# Mutating a nanobody against the bacterial UPF0235 protein GX774_09790

Target sequence: MKRNVHKPADGAATALLRVRVQPRASRSEITGWREGVLQVRLTAPPVEGAANAACTELLADTLKVAKSAITLVAGAKAREKSFRITGLTQAEAERRLNLILG

Starting nanobody sequence: QVQLQESGGGLVQPGGSLRLSCAASGSTSGITLMGWYRQPPGKQREWVATIIKDGLTFYADSVKGRFAISRDNAKNTVYLQMNDLKPEDTAVYYCNAYANDEYSWGQGTQVTVSS

This is the structural model for those sequences.
């Protein structure tokens, strides 16, 4: 049993984040939870690749994981996106986000 | 376009079990994600569980260990097995799916846990 962090079967720890994106914001930030969906503002324009890459980068920085640990699994062309995060449990991912939200 | 139909809701006593079904029809070959949300009376909709294309499953902390999401690909149907039900599980349960660059939602099925 392993990994990552303190346990094996690593890569087994995964989380799913649903995110709603507001592009063209004055700054990039995570603003809270609504209806089980993390609300996120991005400076990036509302073009698919730019918003997706900016969201990945903000999540990686906030969660303290590599960008390669974050995979977009749904919502590439939608404002509501779902990301898989490898290396964190659901509880730990949410805990890190909630520390940022205060 | 994908259409979703939930079924299996009902009235059950605390500690009981129910299995919800969500049958997908239409352009189902592009489904990459299906999941369950619920809306308790007077509260916002909240996430319950998700299954993604490669079969990984994810759960809200409030249901982990009691609920299990599964999928039958031949029937394009996702299930939510709900065990050890509690009054706070009372809600309308909605299925959703991401396919063909958009999300689709069912109309919901009522689950009531009451003695």
């Amino acid at each position: 049993m392993k990994r990552n962090v303190h346990k094996p079967a690593d890569g087994a720890a995964t989380a799913l984040l649903r995110v709603r994106v507001q592009p063209r914001a004055s700054r990039s930030e995570i603003t809270g939870w609504r209806e089980g969906v993390l609300q996120v503002r991005l400076t990036a324009p509302p073009v698919e690749g730019a918003a997706n890459a900016a969201c990945t980068e903000l999540l990686a920085d906030t969660l303290k994981v590599a960008k390669s640990a974050i995979t977009l699994v749904a919502g590439a062309k939608a404002r509501e996106k779902s990301f898989r995060i490898t290396g964190l449990t659901q509880a730990e991912a949410e805990r890190r986000l909630n520390l940022i939200l205060g | 376009q994908v259409q979703l139909q939930e079924s299996g809701g009902g009235l059950v006593q605390p500690g009981g079990s129910l299995r919800l079904s969500c049958a997908a029809s239409g352009s189902t070959s592009g489904i990459t994600l299906m999941g369950w949300y619920r809306q308790p009376p007077g509260k916002q909709r909240e996430w319950v569980a998700t299954i993604i294309k490669d079969g990984l499953t994810f759960y809200a902390d409030s249901v982990k260990g009691r609920f299990a999401i599964s999928r039958d690909n031949a029937k394009n149907t996702v299930y939510l097995q709900m065990n050890d039900l509690k009054p706070e599980d009372t809600a309308v349960y909605y299925c959703n799916a991401y396919a063909n660059d958009e999300y689709s939602w069912g109309q919901g099925t009522q689950v009531t846990v009451s003695s």

The site on the target centres on strand residues Thr14 to Leu16, Arg18, Val73, Ala74, Glu80, Ser82 and Arg84. It also takes in loops at Glu35 and Gly75 to Ala78, and a helix bearing Gln90, Ala91 and Glu94. Both chains are numbered sequentially, not by an antibody scheme. All structures and outcomes here are model predictions, not experimental results. Each mutant is built on and compared with the current lead, initially the starting nanobody.

1. Changing aspartate 101 to tryptophan is predicted to destabilize the complex greatly. In CDR3, Asp101 lies against target Lys77 and forms a salt bridge with it. Tryptophan is bulky and uncharged, so it cannot keep that pairing, which may be why no reliable binding mode emerges.

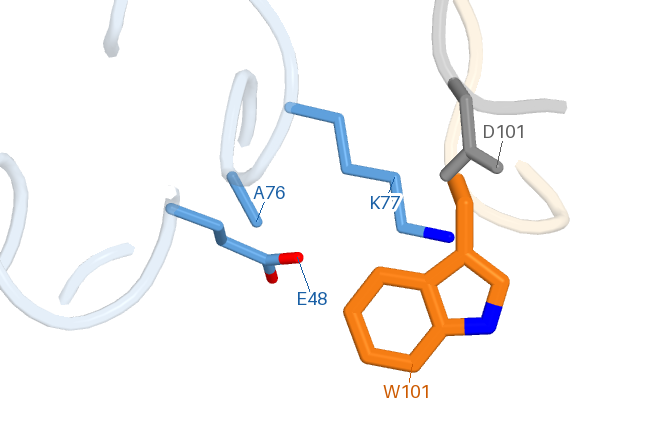
Aspartate 101 to tryptophan near target Ala76 and Lys77, with the old side chain gray, the new one orange and target residues blue. In every panel, a dashed line is a polar contact in that particular model; the text follows the consensus of the predictions, so the two can differ.

2. With asparagine 96 to proline and tyrosine 103 to arginine, both in CDR3, predicted affinity decreases sharply. Asn96 only grazes target Arg18, but Tyr103 rests on target Glu80 and hydrogen-bonds to Ser82. The mutant cannot be placed with confidence. Proline may distort the loop's base, or arginine may be repelled by Arg18.

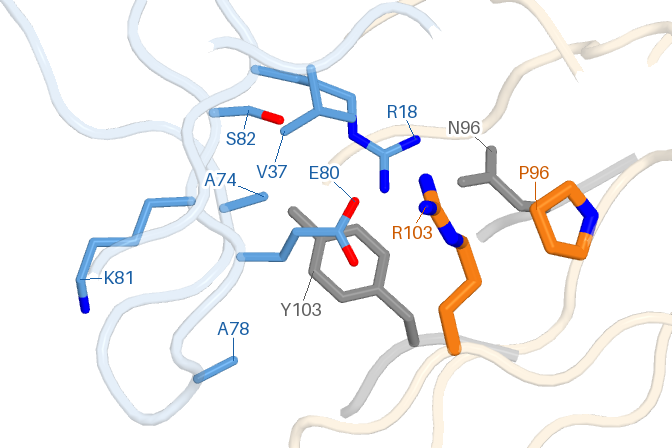
Asparagine 96 to proline and tyrosine 103 to arginine, overlaid on the earlier pose near target Arg18, Glu80 and Ser82.

3. Isoleucine 52 to arginine together with tyrosine 98 to phenylalanine gives a large decrease in predicted affinity and an uncertain orientation. Ile52 in CDR2 makes a hydrophobic contact with target Val73, an unlikely partner for a charge. Tyr98 in CDR3 covers target Ala74 and Gly75 and hydrogen-bonds to the backbone of Gly75 and Ala76. Phenylalanine keeps the ring without its hydroxyl. Either change could be responsible.

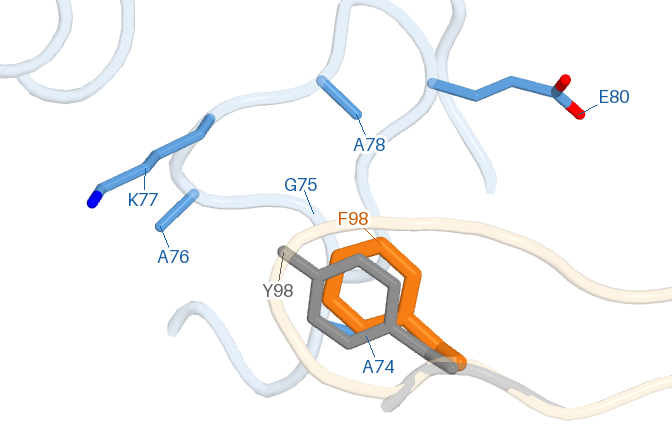
Tyrosine 98 to phenylalanine, overlaid on the earlier pose near target Ala74, Gly75 and Ala76.

4. Tyrosine 98 to lysine is predicted to destabilize the complex severely. A flexible cation replaces the ring that lay along target Ala74 and Gly75, and no dependable structure results. In this lead, losing the tyrosine's contacts or adding positive charge near target Lys77 may be costly.

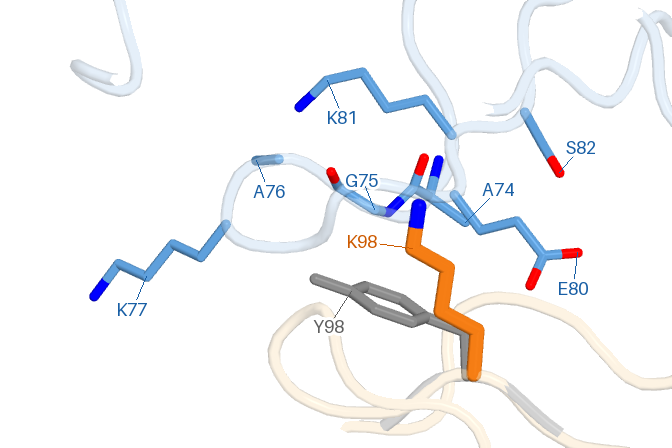
Tyrosine 98 to lysine, overlaid on the earlier pose near target Ala74, Gly75 and Lys77.

5. For asparagine 96 to histidine with tyrosine 98 to threonine, predicted affinity decreases steeply. Histidine adds bulk beside target Arg18, and threonine is probably too short to reproduce the tyrosine's bonds to the target's Gly75 and Ala76 backbone. Without a trustworthy pose, both explanations remain conjecture.

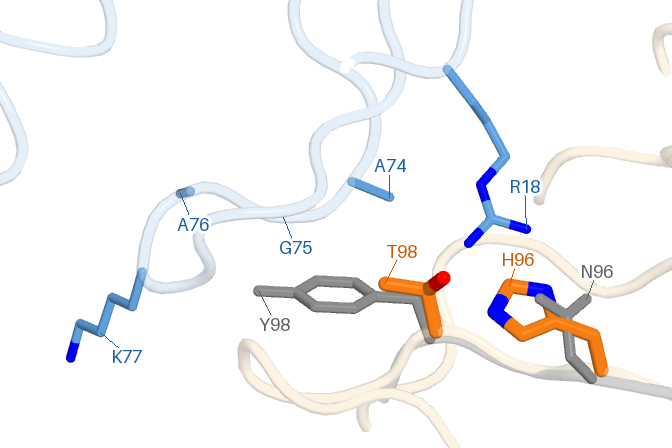
Asparagine 96 to histidine and tyrosine 98 to threonine, overlaid on the earlier pose near target Arg18, Gly75 and Ala76.

6. Combining leucine 56 to valine with tyrosine 103 to arginine is predicted to destabilize the complex strongly, leaving its arrangement unresolved. Valine shortens a CDR2 side chain that leans on target Arg84, while arginine displaces the ring beside target Glu80. Both mutants containing Arg103 fare badly, which casts suspicion on it, although it is never tested alone.

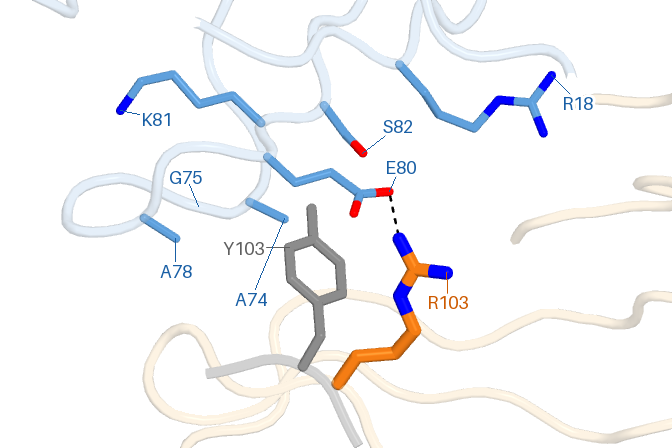
Tyrosine 103 to arginine near target Arg18, Glu80 and Ser82.

7. Tyrosine 98 to histidine plus aspartate 101 to serine brings a large decrease in predicted affinity, with no settled pose. Histidine is shorter than the tyrosine that reached the target's Gly75 and Ala76 backbone, and serine cannot form a salt bridge with target Lys77. Together they plausibly loosen CDR3 from this loop.

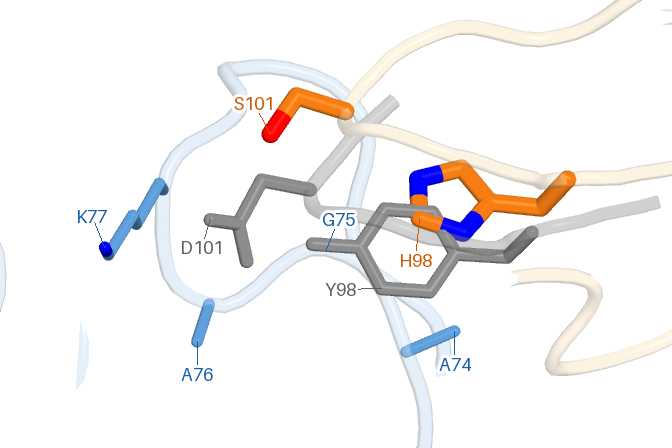
Tyrosine 98 to histidine and aspartate 101 to serine near target Ala74 to Lys77.

8. Isoleucine 52 to tyrosine with phenylalanine 58 to glutamine, both in CDR2, is predicted to destabilize the complex. Tyr52 trades target Val73 for contact with Leu16 and a hydrogen bond to Ser82. Phe58 spanned target Thr14, Ala15, Leu16 and Arg84, whereas Gln58 touches only Leu16, bonding to its backbone. Binder Thr50 also loses Leu16. The new hydrogen bonds apparently do not repay the lost nonpolar packing.

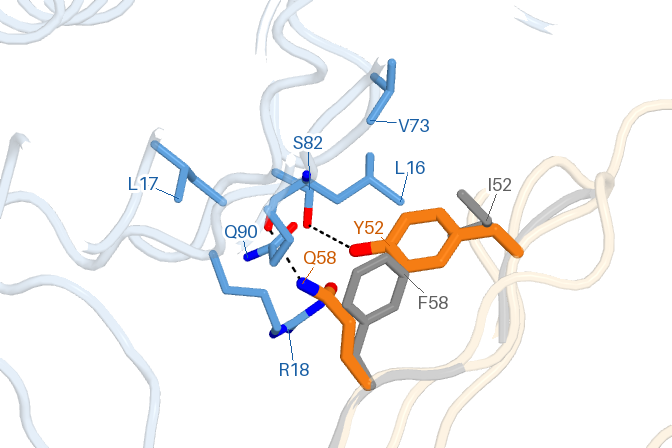
Isoleucine 52 to tyrosine and phenylalanine 58 to glutamine near target Leu16, Val73 and Ser82, with the old binder overlaid on the new pose.

9. Threonine 32 to glutamate is predicted to stabilize the complex, and this mutant becomes the current lead. Both side chains at this CDR1 position only brush target Val73 and Ala74, while framework Asp61 gains contact with target Ala91. The local contacts do not explain the gain, though an acid may suit the target's generally basic surface.

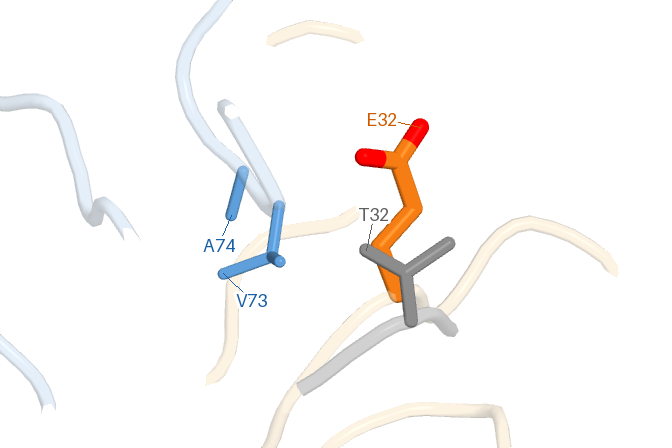
Threonine 32 to glutamate near target Val73 and Ala74.

10. With leucine 33 to aspartate and phenylalanine 58 to isoleucine, predicted affinity decreases greatly and the nanobody finds no convincing placement. Aspartate puts a charge where CDR1 Leu33 met the methyl group of target Ala74. Isoleucine stays hydrophobic but lacks the flat ring that covered target Thr14 to Leu16 and Arg84. Either could undermine the packing.

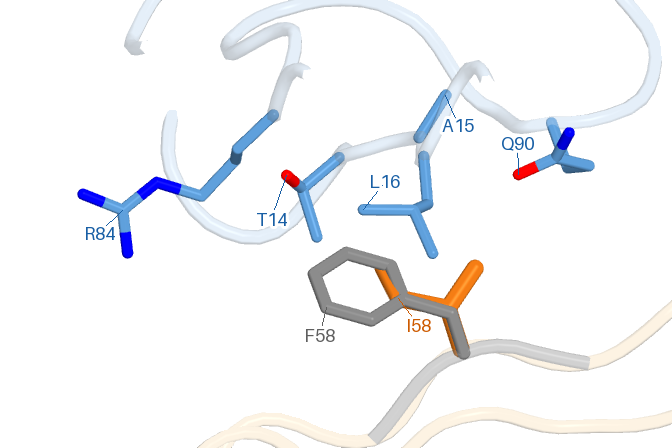
Phenylalanine 58 to isoleucine, overlaid on the earlier pose near target Thr14 to Leu16 and Arg84.

11. Aspartate 54 to glutamate with aspartate 101 to tryptophan is predicted to destabilize the complex heavily, and no credible pose remains. Asp54 in CDR2 only skims target Arg84 in this lead, and glutamate preserves its charge. Trp101 again removes the salt bridge to target Lys77 and, given mutant 1, probably suffices to explain the loss.

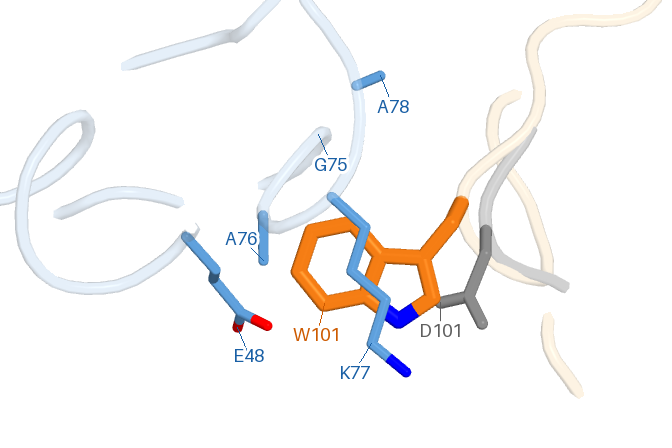
Aspartate 101 to tryptophan, overlaid on the earlier pose near target Ala76, Lys77 and Ala78.

12. For leucine 56 to alanine with tyrosine 103 to asparagine, predicted affinity increases, and both mutations join the current lead. Ala56 gives up most of the contact with target Arg84. Tyr103 lay against target Glu80 and bonded to its backbone, whereas Asn103 hydrogen-bonds to both Glu80 and Arg18. Binder Asn96 also gains a bond to Arg18, as framework Trp47 loses contact with it. An amide can both donate and accept hydrogen bonds, which may suit these opposite charges, but the mutations' shares cannot be separated.

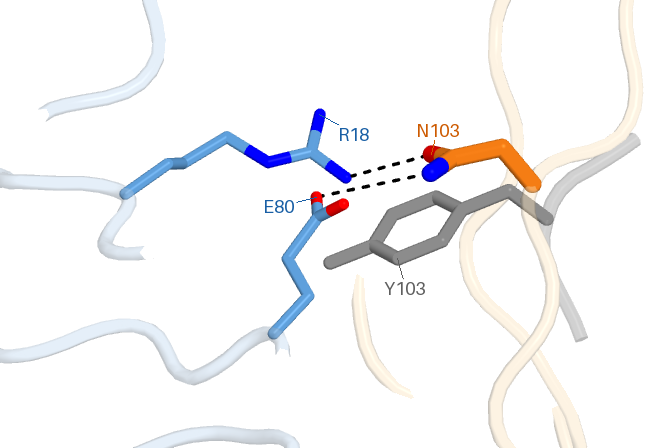
Tyrosine 103 to asparagine near target Arg18 and Glu80, with the old binder overlaid on the new pose.

13. Aspartate 54 to asparagine decreases predicted affinity sharply. In the current lead, Asp54 forms a salt bridge with target Arg84, but Asn54 makes no lasting contact. The nanobody shifts, and its Phe58 loses target Thr14. Because the two side chains are nearly the same shape, the negative charge is probably what matters.

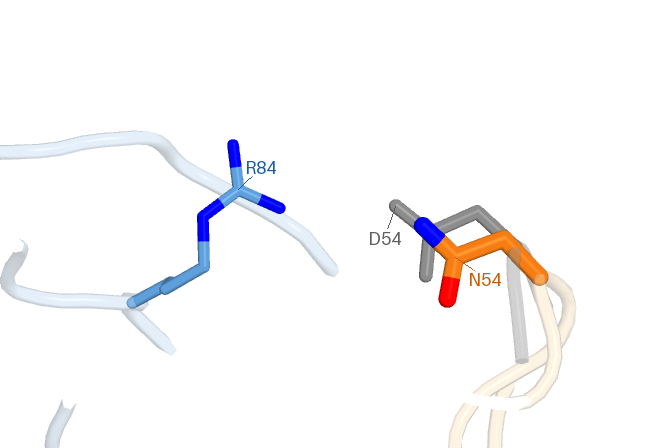
Aspartate 54 to asparagine near target Arg84.

14. Glutamate 32 to tyrosine with isoleucine 52 to glutamate is predicted to destabilize the complex greatly, leaving the pose in doubt. By now Glu32 rests on target Ala74 and hydrogen-bonds to the Gly75 backbone. Tyrosine may not fit that arrangement, and Glu52 would bring a charge against the nonpolar target Val73.

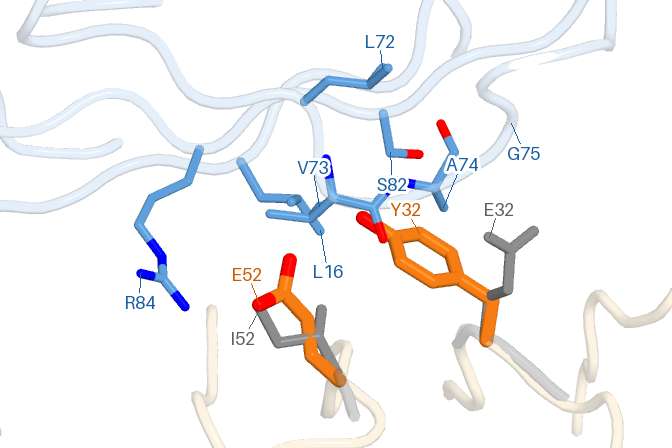
Glutamate 32 to tyrosine and isoleucine 52 to glutamate, overlaid on the earlier pose near target Val73 to Gly75.

15. Tyrosine 98 to serine with glutamate 102 to arginine is predicted to stabilize the complex, and the pair is carried into the current lead. Tyr98 lay against target Ala74, Gly75 and Glu80, bonding to the Glu80 backbone, while Ser98 only brushes Arg18 and Ala74. Neither residue at CDR3 position 102 holds a steady target contact. Binder Asp101 leaves target Ala78 to settle against Lys77 and bond to its backbone, so the gain may come from repositioning the loop. The contrast with earlier Tyr98 replacements could reflect serine itself, Arg102 or the altered lead.

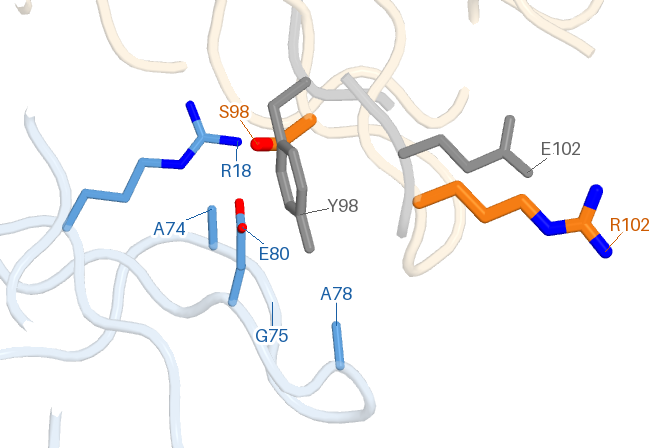
Tyrosine 98 to serine and glutamate 102 to arginine near target Arg18, Ala74 and Glu80.

16. With asparagine 96 to leucine and aspartate 101 to leucine, predicted affinity decreases steeply. Asn96 hydrogen-bonds to target Arg18, and Asp101 to the backbone of target Lys77. Leucine side chains can make neither bond, which plausibly explains why no reliable complex is modelled.

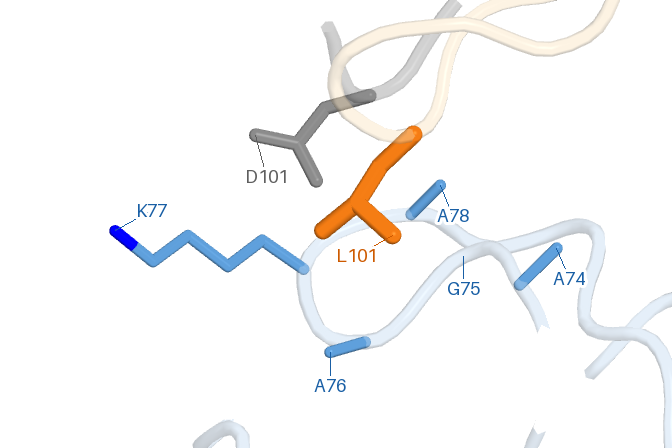
Aspartate 101 to leucine, overlaid on the earlier pose near target Ala76, Lys77 and Ala78.

17. Aspartate 54 to asparagine with asparagine 103 to leucine is predicted to destabilize the complex severely, with no clear binding mode. The first removes the charge paired with target Arg84, and the second the amide linking target Arg18 and Glu80. Asn54 is already damaging alone, so the cost of Leu103 is unknown.

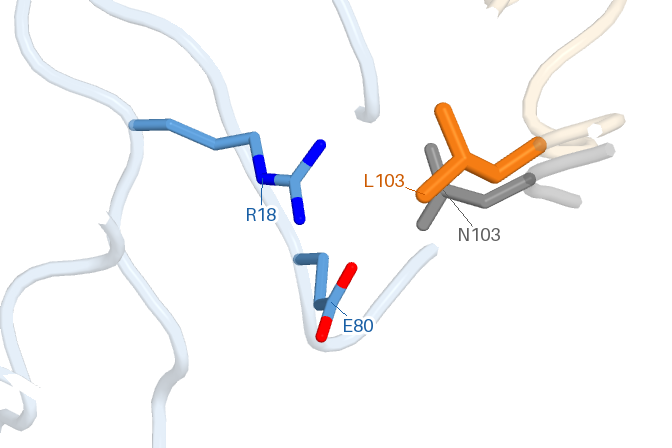
Asparagine 103 to leucine near target Arg18 and Glu80.

18. Phenylalanine 58 to leucine with serine 98 to alanine decreases predicted affinity. Leu58 keeps target Thr14 to Leu16 but no longer reaches Arg84. Ala98, like serine, only grazes target Arg18 and Ala74, yet binder Asp101 loses its hold on target Lys77. New contacts from binder Arg45, Trp47 and Asn100 to target Glu35, Leu16 and Ala76, respectively, apparently do not compensate.

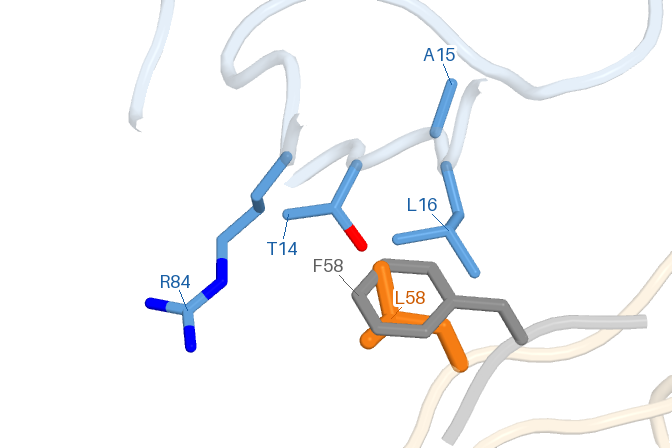
Phenylalanine 58 to leucine near target Thr14 to Leu16 and Arg84.

19. Threonine 50 to tyrosine is predicted to destabilize the complex. This CDR2 position keeps its contact with target Leu16, and the tyrosine also lies against target Arg18 and hydrogen-bonds to it. Binder Ser98 gains a bond to Arg18 too. The added contacts do not explain the loss, although the larger ring may crowd the site.

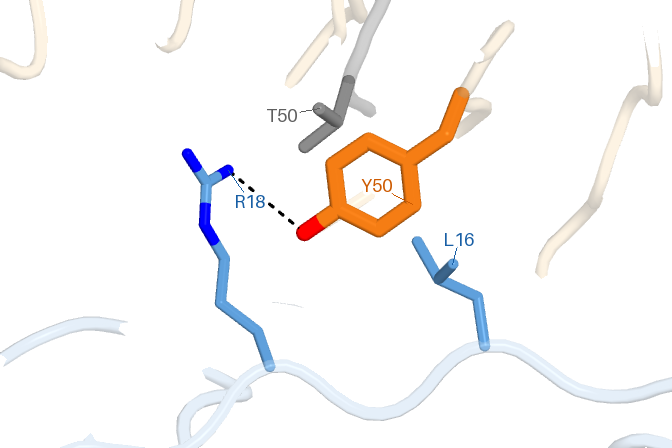
Threonine 50 to tyrosine near target Leu16 and Arg18.

The best design is mutant 15, which carries Glu32, Ala56, Ser98, Arg102 and Asn103. Its interface is modelled with confidence, and its predicted affinity is far higher than that of the starting nanobody.

Final sequence: QVQLQESGGGLVQPGGSLRLSCAASGSTSGIELMGWYRQPPGKQREWVATIIKDGATFYADSVKGRFAISRDNAKNTVYLQMNDLKPEDTAVYYCNASANDRNSWGQGTQVTVSS

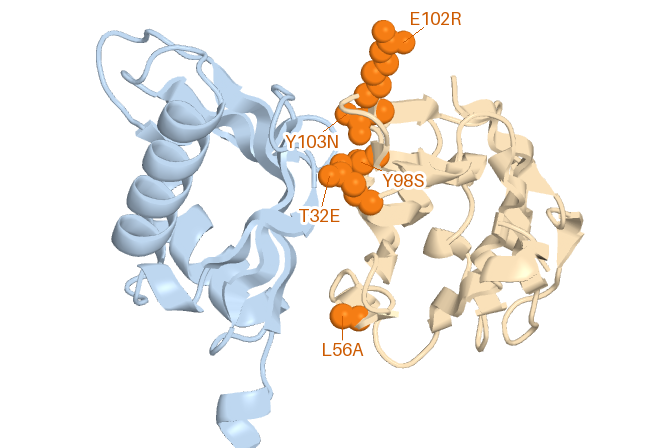
The final complex, with the target pale blue, the binder pale orange and side chains that differ from the start as orange spheres.

The predictions favor a binder that covers this target's nonpolar patches and gives its charged residues short polar partners. Binder Phe58 supplies an aromatic face over target Thr14 to Leu16 and Arg84, with the compact Thr50 also on Leu16. Binder Ile52 and Leu33 cover target Val73 and Ala74. Single mutations support aspartates at binder positions 54 and 101, facing target Arg84 and Lys77, and glutamate at 32, beside target Ala74 and Gly75. The amides of binder Asn96 and Asn103 join framework Tyr37 around target Arg18, with Asn103 also reaching Glu80. Framework Gln44 and Arg45 engage target Glu35, while Trp47 and Asp61 meet its helix.

The predictions argue against neutralizing either aspartate or placing a bulky ring at binder position 50. More tentatively, since the evidence comes from paired mutations, they disfavor replacing Phe58, putting charges at 33 or 52, and using arginine at 103 or leucine in place of either amide. Small residues are accommodated at 56 and 98, although changes at 98 appear to depend on the rest of the design.